Engineer: The target is a glycoside hydrolase from Alphaproteobacteria: MGARVLLLIGTGKGVFICESDGERRDWRLRGPYCDTWPINHVIADPETGAIHAGGGNLWAGLDVWTSHDFGASWTRSAEGIAPLDDAPIDSVWSLAAAHGALWAGTRPATLFKSTDGGASFAPVEGLSAHPTRPDWPAGGAGLTLHHIVTDPGDPDRLWVGISSAGTFYSDDGGASWRTRNNGVRVLDWQTGEESFPEFGNCVHGLALAPGGAVMYQQGHNGMFVSDDGGEEWRAVDAGLPSTFGFPVAVHPRDPDTAWLIPLNGDVKGRYMPDARAAVWRTRDRGNSWQDLRNGLPQEHCYAAVLRQALARDRLDPAGVYFGTNSGALFASADEGDSWACVARDLPVIHSVETLVLD

The starting design is an 86-residue minibinder: GLDVAKLIKEEGLSPEEVKEEVKEYAIEGDAREAVEELAEALEELKIAKVERGPNGHIHMTFKDEEWADIFDELKDDIDEFEQLSN

Predicted structure:
């Protein structure tokens, strides 16, 4: 059978890997890896097949782990990931690999780049020096660089999503940056008043669709689509059970198809609406949404799905996967029409990503 | 501010009660500051051996199983708060 599919699972106690063939019906779990280190994000480099895991917290220290043998052995490095001011860096929160570069986003929000496969990193000074940075509002958990989005078709184009600073964009490989938040609604947490600031919104998830123009965003208080690489955003949360959630994923070939996992609300315990799990899918770029529930728990599901814990593969049909903060992993081989639980009782799942090997 | 040594020596708080005070301070204020105060106090009182890694990360070890368990619970609570916030 042709393809092998690896699910790369970042948890509070290391990396786990679930593996299947291209039918994606039978899964074998292995791990934990990375010395049970708390992992916030684990990714694969699509060009080399290397696996990188980033994590840490106040207790474990930050590191970036790398495997060249699909998880069998790992090295680690934090060389060059150091504060640019007096505030220590708590953790590596996000990773992206493309075009010979490995990018690392941290808390407090800083961006780093490696060009030697994760052996050493340098700060992306253009972002740190952005004129809005002194005014970035700290959120409840502090400024965090949640997402790094690269363009497979252009090594010079990338975006970062920062809570609570917004989306920033570079078209010169990170040398200079501009805000990309026009049209993104922010709600005052005390009064509920809407505003549309140039920066300072809380970005939970970002995805770039195939073709390099359409983007989806899950923000703190809204779901948004851009048709132009983030220059203008429109709300697409009509018909969804809430405006709150963390992850977003976009189809590998169809920019009109995406998945979200709304939670009941910011101040309502942050779990599945009505305690019934659902993934919500659009096929029309957010004009309408369908709830997908077949094979998901429909009673007493008080789980959340965190920012990096929803993924899809590149197969046809696309596989869709999510992990919960309660340690359950769900897989769909049919773009969300049906689901199976393929692991449970894992440590808290922070991250799910895929690697397809032909 | 948070004064963990006083809570233990003068007010006689149990490990569980200290955990709750530190957690409250971390959630309402600054988690790094709360953990640093805890680490300094427990080291001074010879309850914990404290080692600091690169970037100032804190490792504590205990001979007393109750303190070890309480510290593990505190870590989990702070980490969960951070993951679900923002």
């Amino acid at each position: 059978m042709g393809a092998r599919v690896l699910l790369l699972i970042g948890t509070g106690k290391g990396v786990f890997i679930c593996e299947s063939d291209g039918e994606r019906r039978d899964w074998r779990l292995r791990g934990p890896y990375c010395d049970t280190w708390p992992i916030n994000h684990v990714i694969a480099d699509p060009e080399t097949g290397a696996i990188h895991a980033g994590g840490g917290n106040l207790w474990a220290g930050l590191d970036v782990w790398t495997s060249h043998d699909f998880g069998a052995s790992w090295t680690r490095s934090a060389e060059g990931i150091a504060p640019l001011d007096d505030a220590p860096i708590d953790s590596v929160w996000s990773l992206a690999a493309a075009h010979g570069a490995l990018w690392a986003g941290t808390r407090p929000a800083t961006l780093f780049k490696s060009t030697d496969g994760g052996a050493s990193f340098a700060p992306v000074e253009g972002l740190s020096a952005h004129p809005t940075r002194p005014d970035w509002p700290a959120g409840g958990a502090g400024l965090t660089l949640h997402h790094i989005v690269t363009d497979p078709g252009d090594p010079d184009r990338l975006w970062v999503g920062i809570s609570s600073a917004g989306t920033f964009y570079s078209d010169d490989g990170g040398a200079s940056w501009r805000t990309r938040n026009n049209g993104v609604r922010v709600l005052d947490w005390q009064t509920g008043e809407e505003s549309f600031p140039e920066f300072g919104n809380c970005v939970h998830g970002l995805a770039l669709a195939p073709g390099g123009a359409v983007m989806y965003q899950q923000g703190h208080n809204g779901m948004f689509v851009s048709d132009d690489g983030g220059e203008e955003w429109r709300a697409v949360d009509a018909g969804l059970p809430s405006t709150f959630g963390f992850p977003v994923a976009v189809h590998p070939r169809d920019p009109d198809t995406a998945w979200l996992i709304p939670l009941n609300g910011d101040v309502k315990g942050r779990y599945m609406p009505d305690a019934r799990a659902a993934v919500w899918r659009t096929r029309d770029r957010g004009n309408s949404w369908q709830d997908l529930r077949n094979g998901l728990p429909q009673e007493h599901c008080y789980a959340a799905v965190l920012r990096q814990a929803l993924a899809r593969d590149r197969l046809d049909p696309a596989g869709v996967y999510f992990g919960t903060n309660s340690g359950a992993l769900f897989a769909s081989a049919d773009e969300g029409d049906s689901w199976a639980c393929v692991a449970r009782d894992l440590p808290v799942i922070h991250s799910v990503e895929t690697l397809v090997l032909d | 501010g948070l004064d963990v040594a006083k809570l233990i020596k003068e007010e006689g708080l149990s490990p569980e009660e200290v955990k709750e005070e530190v957690k409250e301070y971390a959630i309402e204020g600054d988690a790094r500051e709360a953990v640093e105060e805890l680490a300094e106090a427990l080291e001074e009182l010879k309850i914990a051996k404290v080692e600091r890694g690169p970037n100032g990360h804190i490792h504590m070890t205990f001979k007393d199983e109750e303190w070890a368990d309480i510290f593990d619970e505190l870590k989990d609570d702070i980490d969960e708060f951070e993951q679900l916030s923002n």

Where do they meet?

Analyst: Every structure here is computed, and every binding outcome is inferred from those models rather than measured. The binder's Val35, Phe71, Lys75 and Ile78 gather around Trp59 on a target loop, while binder Ile58 pairs backbones with target Leu58. The end of the binder's fourth helix and its tail reach target Trp93, Arg107, His204 and Arg307.

Engineer: Binder Glu82, in helix 4, lies against target Arg107 and forms a salt bridge with it. Is the E82I mutant a stronger binder?

Analyst: Yes, it is predicted to be stronger, and it becomes the reference. Ile82 gives up the salt bridge but still touches Arg107 and adds target Trp93. Covering that aromatic ring with a nonpolar side chain is probably worth more than the charge pair.

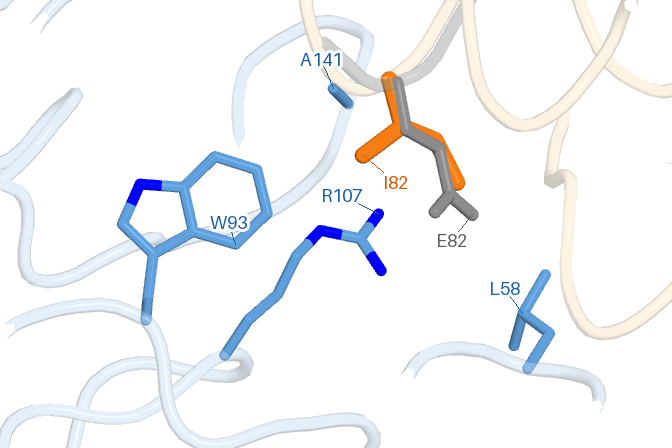
E82I beside target Trp93 and Arg107, with the old side chain gray, the new one orange and target residues blue. In every panel, a dashed line is a polar contact in that particular model; only those that persist from model to model count as bonds in the text.

Engineer: Binder Lys75 and Ile78 touch target Trp59, and binder Ile82 touches target Trp93 and Arg107. Does K75H/I78L/I82K improve binding?

Analyst: No, predicted binding is far worse. No reliable pose emerges, so new contacts are unknown. A lysine near Arg107 could be repelled, but the changes around Trp59 may matter too.

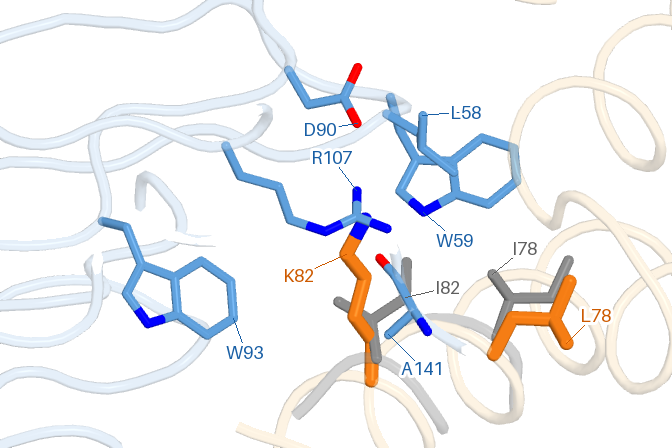
I82K and I78L, laid onto the earlier design's pose, near target Trp59, Trp93 and Arg107.

Engineer: Binder Lys75 rests on target Trp59, and binder Asp79 hydrogen-bonds to target Asn57 and Trp59. Where does K75I/D79T stand?

Analyst: Far behind the reference in the predictions, with no dependable placement. Two beta-branched residues may strain helix 4, and threonine may fail to replace the aspartate's hydrogen bonds.

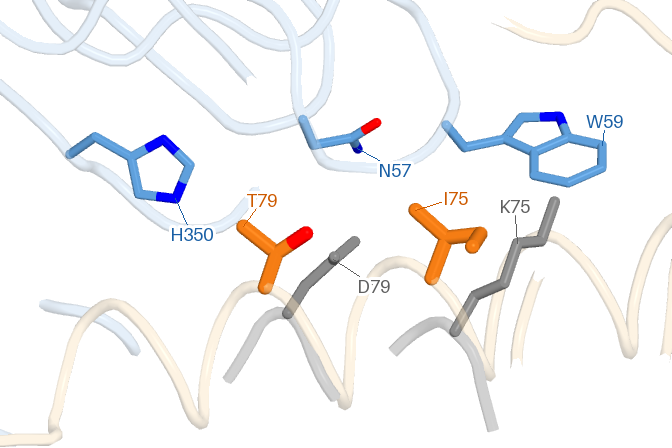
K75I/D79T near target Asn57, Trp59 and His350.

Engineer: G29L/D79K/Q83H also replaces Asp79. Binder Gly29 has no steady contact, while binder Gln83 hydrogen-bonds to target Asn40 and Arg307 and touches Trp93, Leu306 and His350. Does this strengthen the hold?

Analyst: No, modelled binding gets much weaker, and the pose is uncertain. Lysine's side chain cannot accept hydrogen bonds as aspartate's does, a plausible cause, though no substitution is isolated.

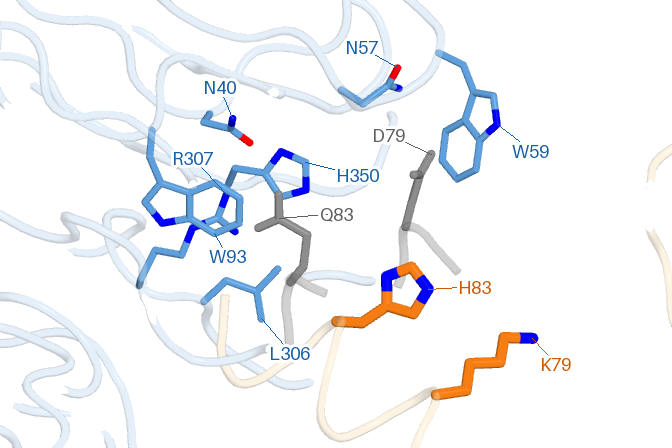
Q83H and D79K among target Asn40, Asn57, Trp59, Trp93 and Arg307.

Engineer: Binder Arg32, in helix 3, forms a salt bridge with target Asp90 and touches Leu58 and Pro88. Binder His57 lies along target Trp59, Ala60 and Gly61. With binder Gln83 changing too, is R32Q/H57I/Q83T good or bad for binding?

Analyst: Very bad, by the prediction. The binder finds no convincing position. Losing the charge that pairs with Asp90 could contribute, as could either other substitution.

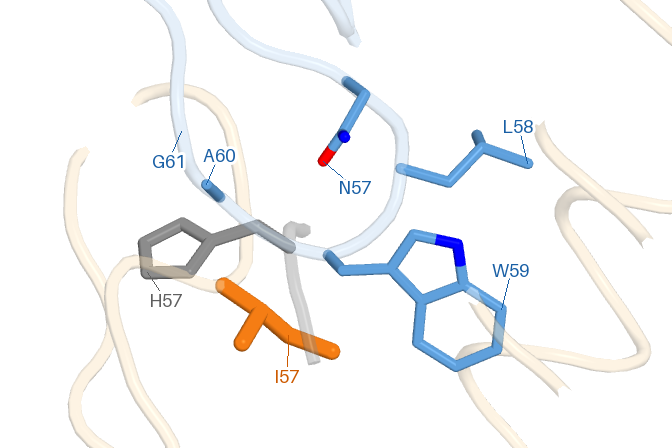
H57I beside the target loop from Asn57 to Gly61.

Engineer: Binder Ala31 grazes target Leu58, and binder Asp79 bonds to target Asn57 and Trp59. Is A31G/D79P a stronger binder?

Analyst: No, it is expected to be far weaker, and its contacts cannot be read with confidence. Proline removes the carboxylate and probably disrupts helix 4, while glycine may loosen helix 3.

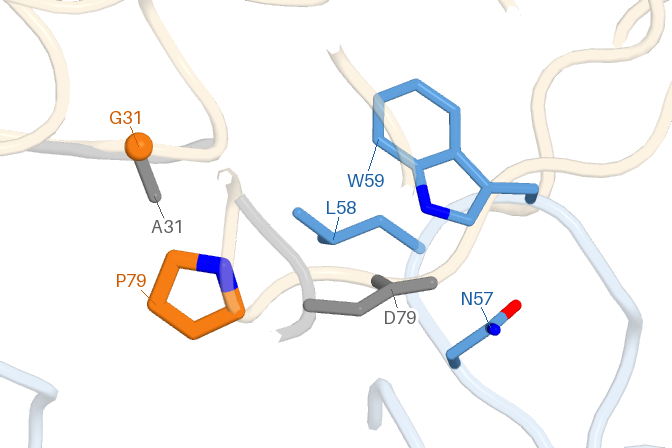
D79P and A31G, laid onto the earlier design's pose, near target Asn57, Leu58 and Trp59.

Engineer: Binder Gly29, in helix 2, has no steady partner. Does G29Y alone make it bind better?

Analyst: No, predicted binding stays about the same, so the reference is unchanged. Tyr29 brushes target Gly140, while binder Asn86 loses hydrogen bonds to the backbone of target Gly140 and Ala141. The ring seems to find little to hold.

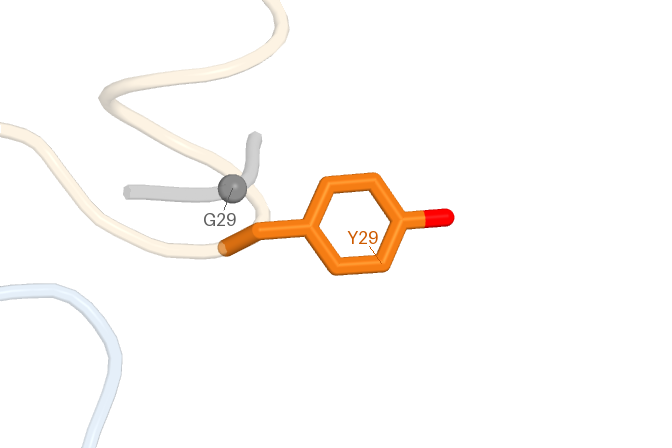
G29Y, with no target residue close enough to be drawn.

Engineer: Binder Ile82 sits against target Trp93 and Arg107. Where does I82Q stand?

Analyst: Behind the reference in computed binding. Gln82 touches and hydrogen-bonds to Arg107 but loses Trp93. Glutamate and glutamine both make polar links to the arginine and both trail isoleucine, suggesting that the tryptophan contact matters more.

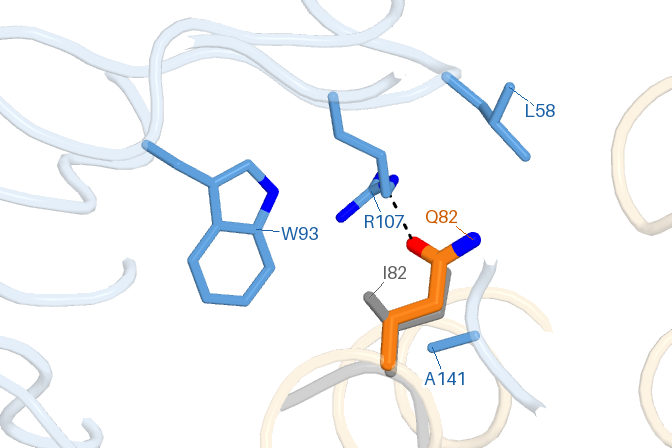
I82Q beside target Trp93 and Arg107.

Engineer: Binder Ile27, in helix 2, has no steady contact. Binder His57, in strand 2, lines the target's Trp59 loop, and binder Gln83 reaches target Asn40, Trp93, Leu306, Arg307 and His350. Does I27E/H57G/Q83D strengthen the hold?

Analyst: Yes, it strengthens predicted binding and becomes the reference, retaining E82I. Asp83 forms a salt bridge with Arg307, hydrogen-bonds to His350 and still touches Leu306. Glu27 only skims target Gly140, and Gly57 lightly meets the loop.

Elsewhere, binder Asn55 gains hydrogen bonds to target Leu62's backbone, and binder Asn86 trades a bond to target Gly140 for one to Thr144. Binder Asp79 and Ser85 lose their bonds to target Asn57 and Arg307, respectively. The new charge pair may help, and glycine may let the backbones approach, but the credit cannot be divided.

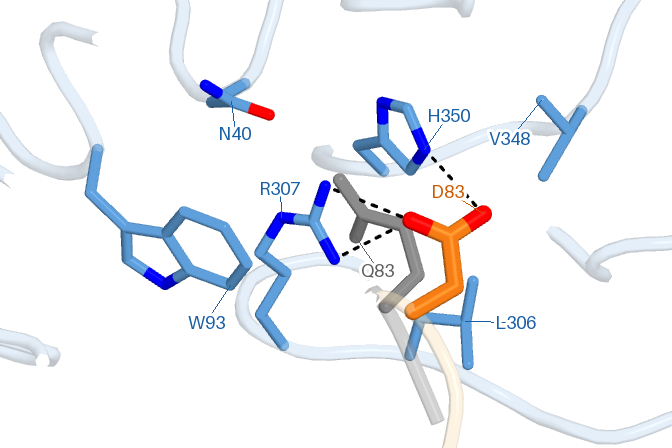
Q83D among target Trp93, Leu306, Arg307 and His350.

Engineer: Binder Lys75 touches target Trp59, and binder Leu84's backbone bonds to target Arg270. Binder Asn86 nestles against target Trp93, Thr144 and His146, hydrogen-bonding to Thr144, Ser163 and His204. Good or bad for binding: K75V/L84W/N86L?

Analyst: Bad, with a large predicted drop and no trustworthy pose. Leucine cannot supply asparagine's side-chain hydrogen bonds, though the bulky tryptophan or a valine in the helix could also be responsible.

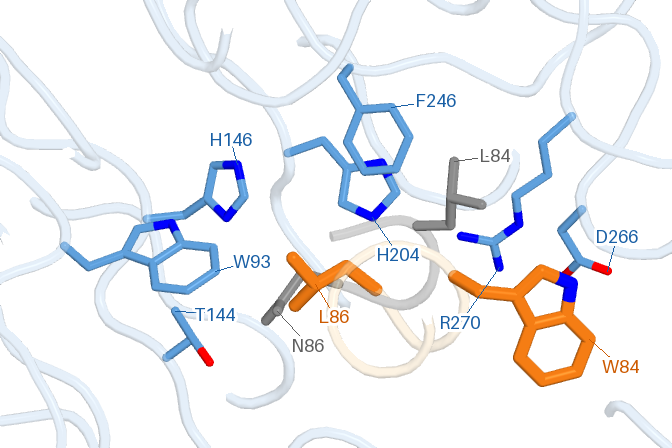
N86L and L84W near target Thr144, His146, His204 and Arg270.

Engineer: Binder Ile58, in strand 2, pairs backbones with target Leu58, and binder Ile82 contacts target Trp93 and Arg107. Is I58K/I82E a stronger binder?

Analyst: No, it is modelled as far weaker, with its placement unresolved. It restores the glutamate that fared worse earlier, and lysine might additionally unsettle the pairing strand.

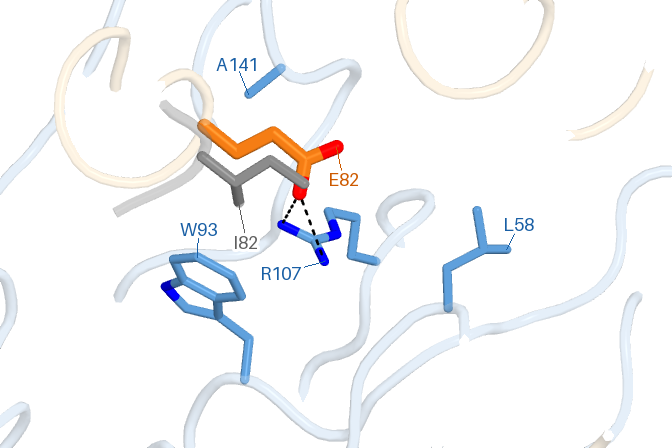
I82E near target Leu58, Trp93 and Arg107.

Engineer: Binder Gly29 now grazes target Gly140, and the binder's neighboring loop residue Asp30 has no steady contact. Does G29Y/D30S improve binding?

Analyst: Yes, predicted binding goes up, and this becomes the reference. Tyr29 brushes target Gly139 and Gly140, and Ser30 brushes Gly140, contacts too faint to explain the gain. G29Y alone was neutral earlier, so the serine, the combination or the changed background could account for it.

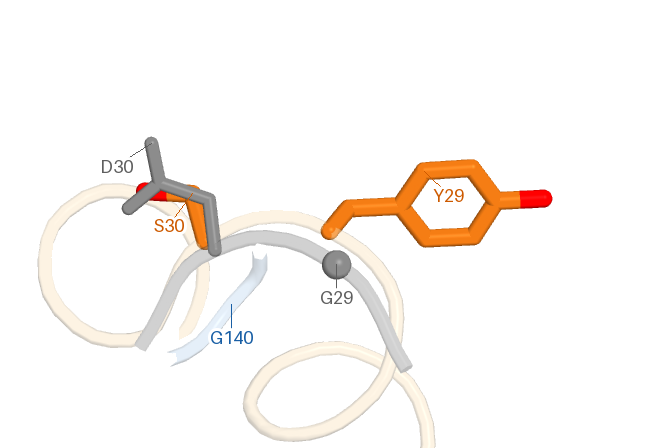
G29Y/D30S beside target Gly140.

Engineer: Binder Val35, in helix 3, touches target Trp59. Where does V35L stand?

Analyst: Behind the reference in modelled binding. Leu35 touches target Leu58 as well as Trp59, and binder Asp79 gains packing against Trp59, but binder Ile58 loses the backbone hydrogen bond it now makes with that tryptophan. The larger side chain may nudge the target loop away from the binder's strand.

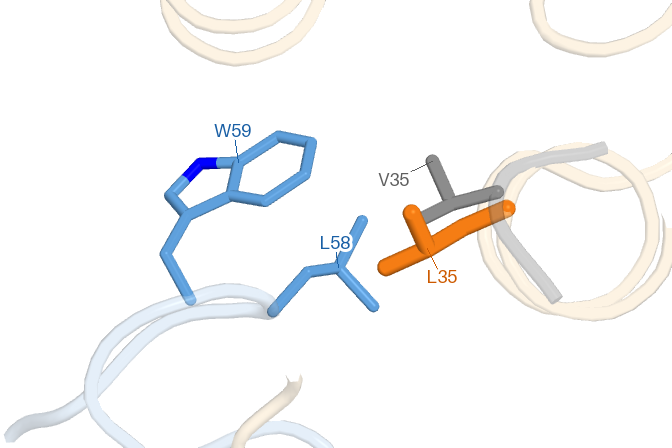
V35L beside target Leu58 and Trp59.

Engineer: Binder Arg32 pairs with target Asp90, binder Ile58 bonds to the backbone of target Leu58 and Trp59, and binder Leu84 touches and bonds to target Arg270. Does R32E/I58Y/L84I strengthen the hold?

Analyst: No, predicted binding gets much weaker. Glu32 finds a salt bridge with target Arg107 but puts its negative charge near Asp90. Tyr58 and Ile84 keep the old contacts. Binder Ala31 gains a backbone bond with target Gly140, and binder Asn86 loses packing against target Thr144. Repulsion from Asp90 is a likely cause, though it is not isolated.

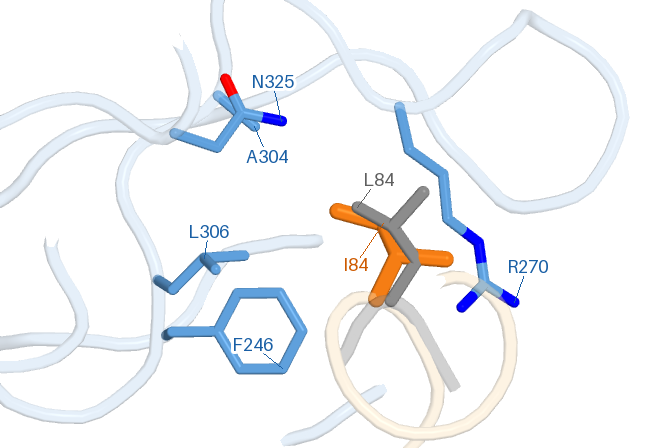
L84I near target Phe246, Arg270 and Leu306.

Engineer: Which design is best overall?

Analyst: The one carrying I27E/G29Y/D30S/H57G/E82I/Q83D, predicted to bind far better than the start, with a confidently modelled interface: GLDVAKLIKEEGLSPEEVKEEVKEYAEEYSAREAVEELAEALEELKIAKVERGPNGGIHMTFKDEEWADIFDELKDDIDEFIDLSN

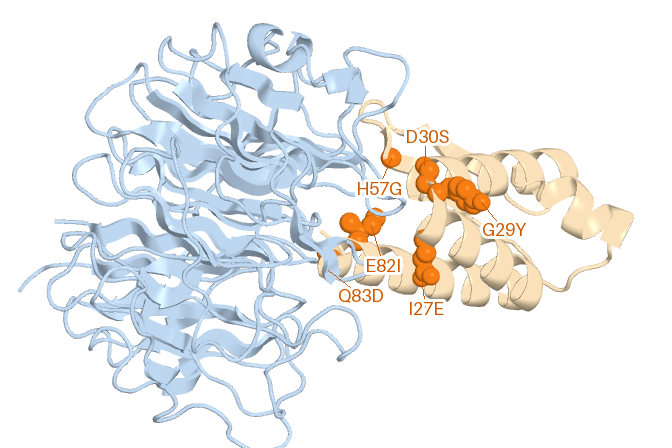
The whole final complex, with the target pale blue, the binder pale orange and side chains that differ from the start as orange spheres.

Engineer: What does this target want from a binder?

Analyst: The predictions favor enclosing target Trp59 with binder Val35, Phe71, Lys75 and Ile78, plus a hydrogen bond from binder Asp79. Binder Asn55 and Ile58 secure that same loop through backbone bonds. Single substitutions give the clearest preferences: compact valine over leucine at binder position 35, and nonpolar isoleucine over glutamate or glutamine at 82, against target Trp93.

Combined substitutions suggest, less certainly, a positive binder residue 32 facing target Asp90, a short acidic residue 83 facing target Arg307 and His350, and a polar residue 86 beside target Thr144. Glycine is acceptable at binder position 57, and 27, 29 and 30 make only marginal contact. The predictions argue against like charges across the interface, replacing binder Asp79, and residues likely to disrupt helix 4.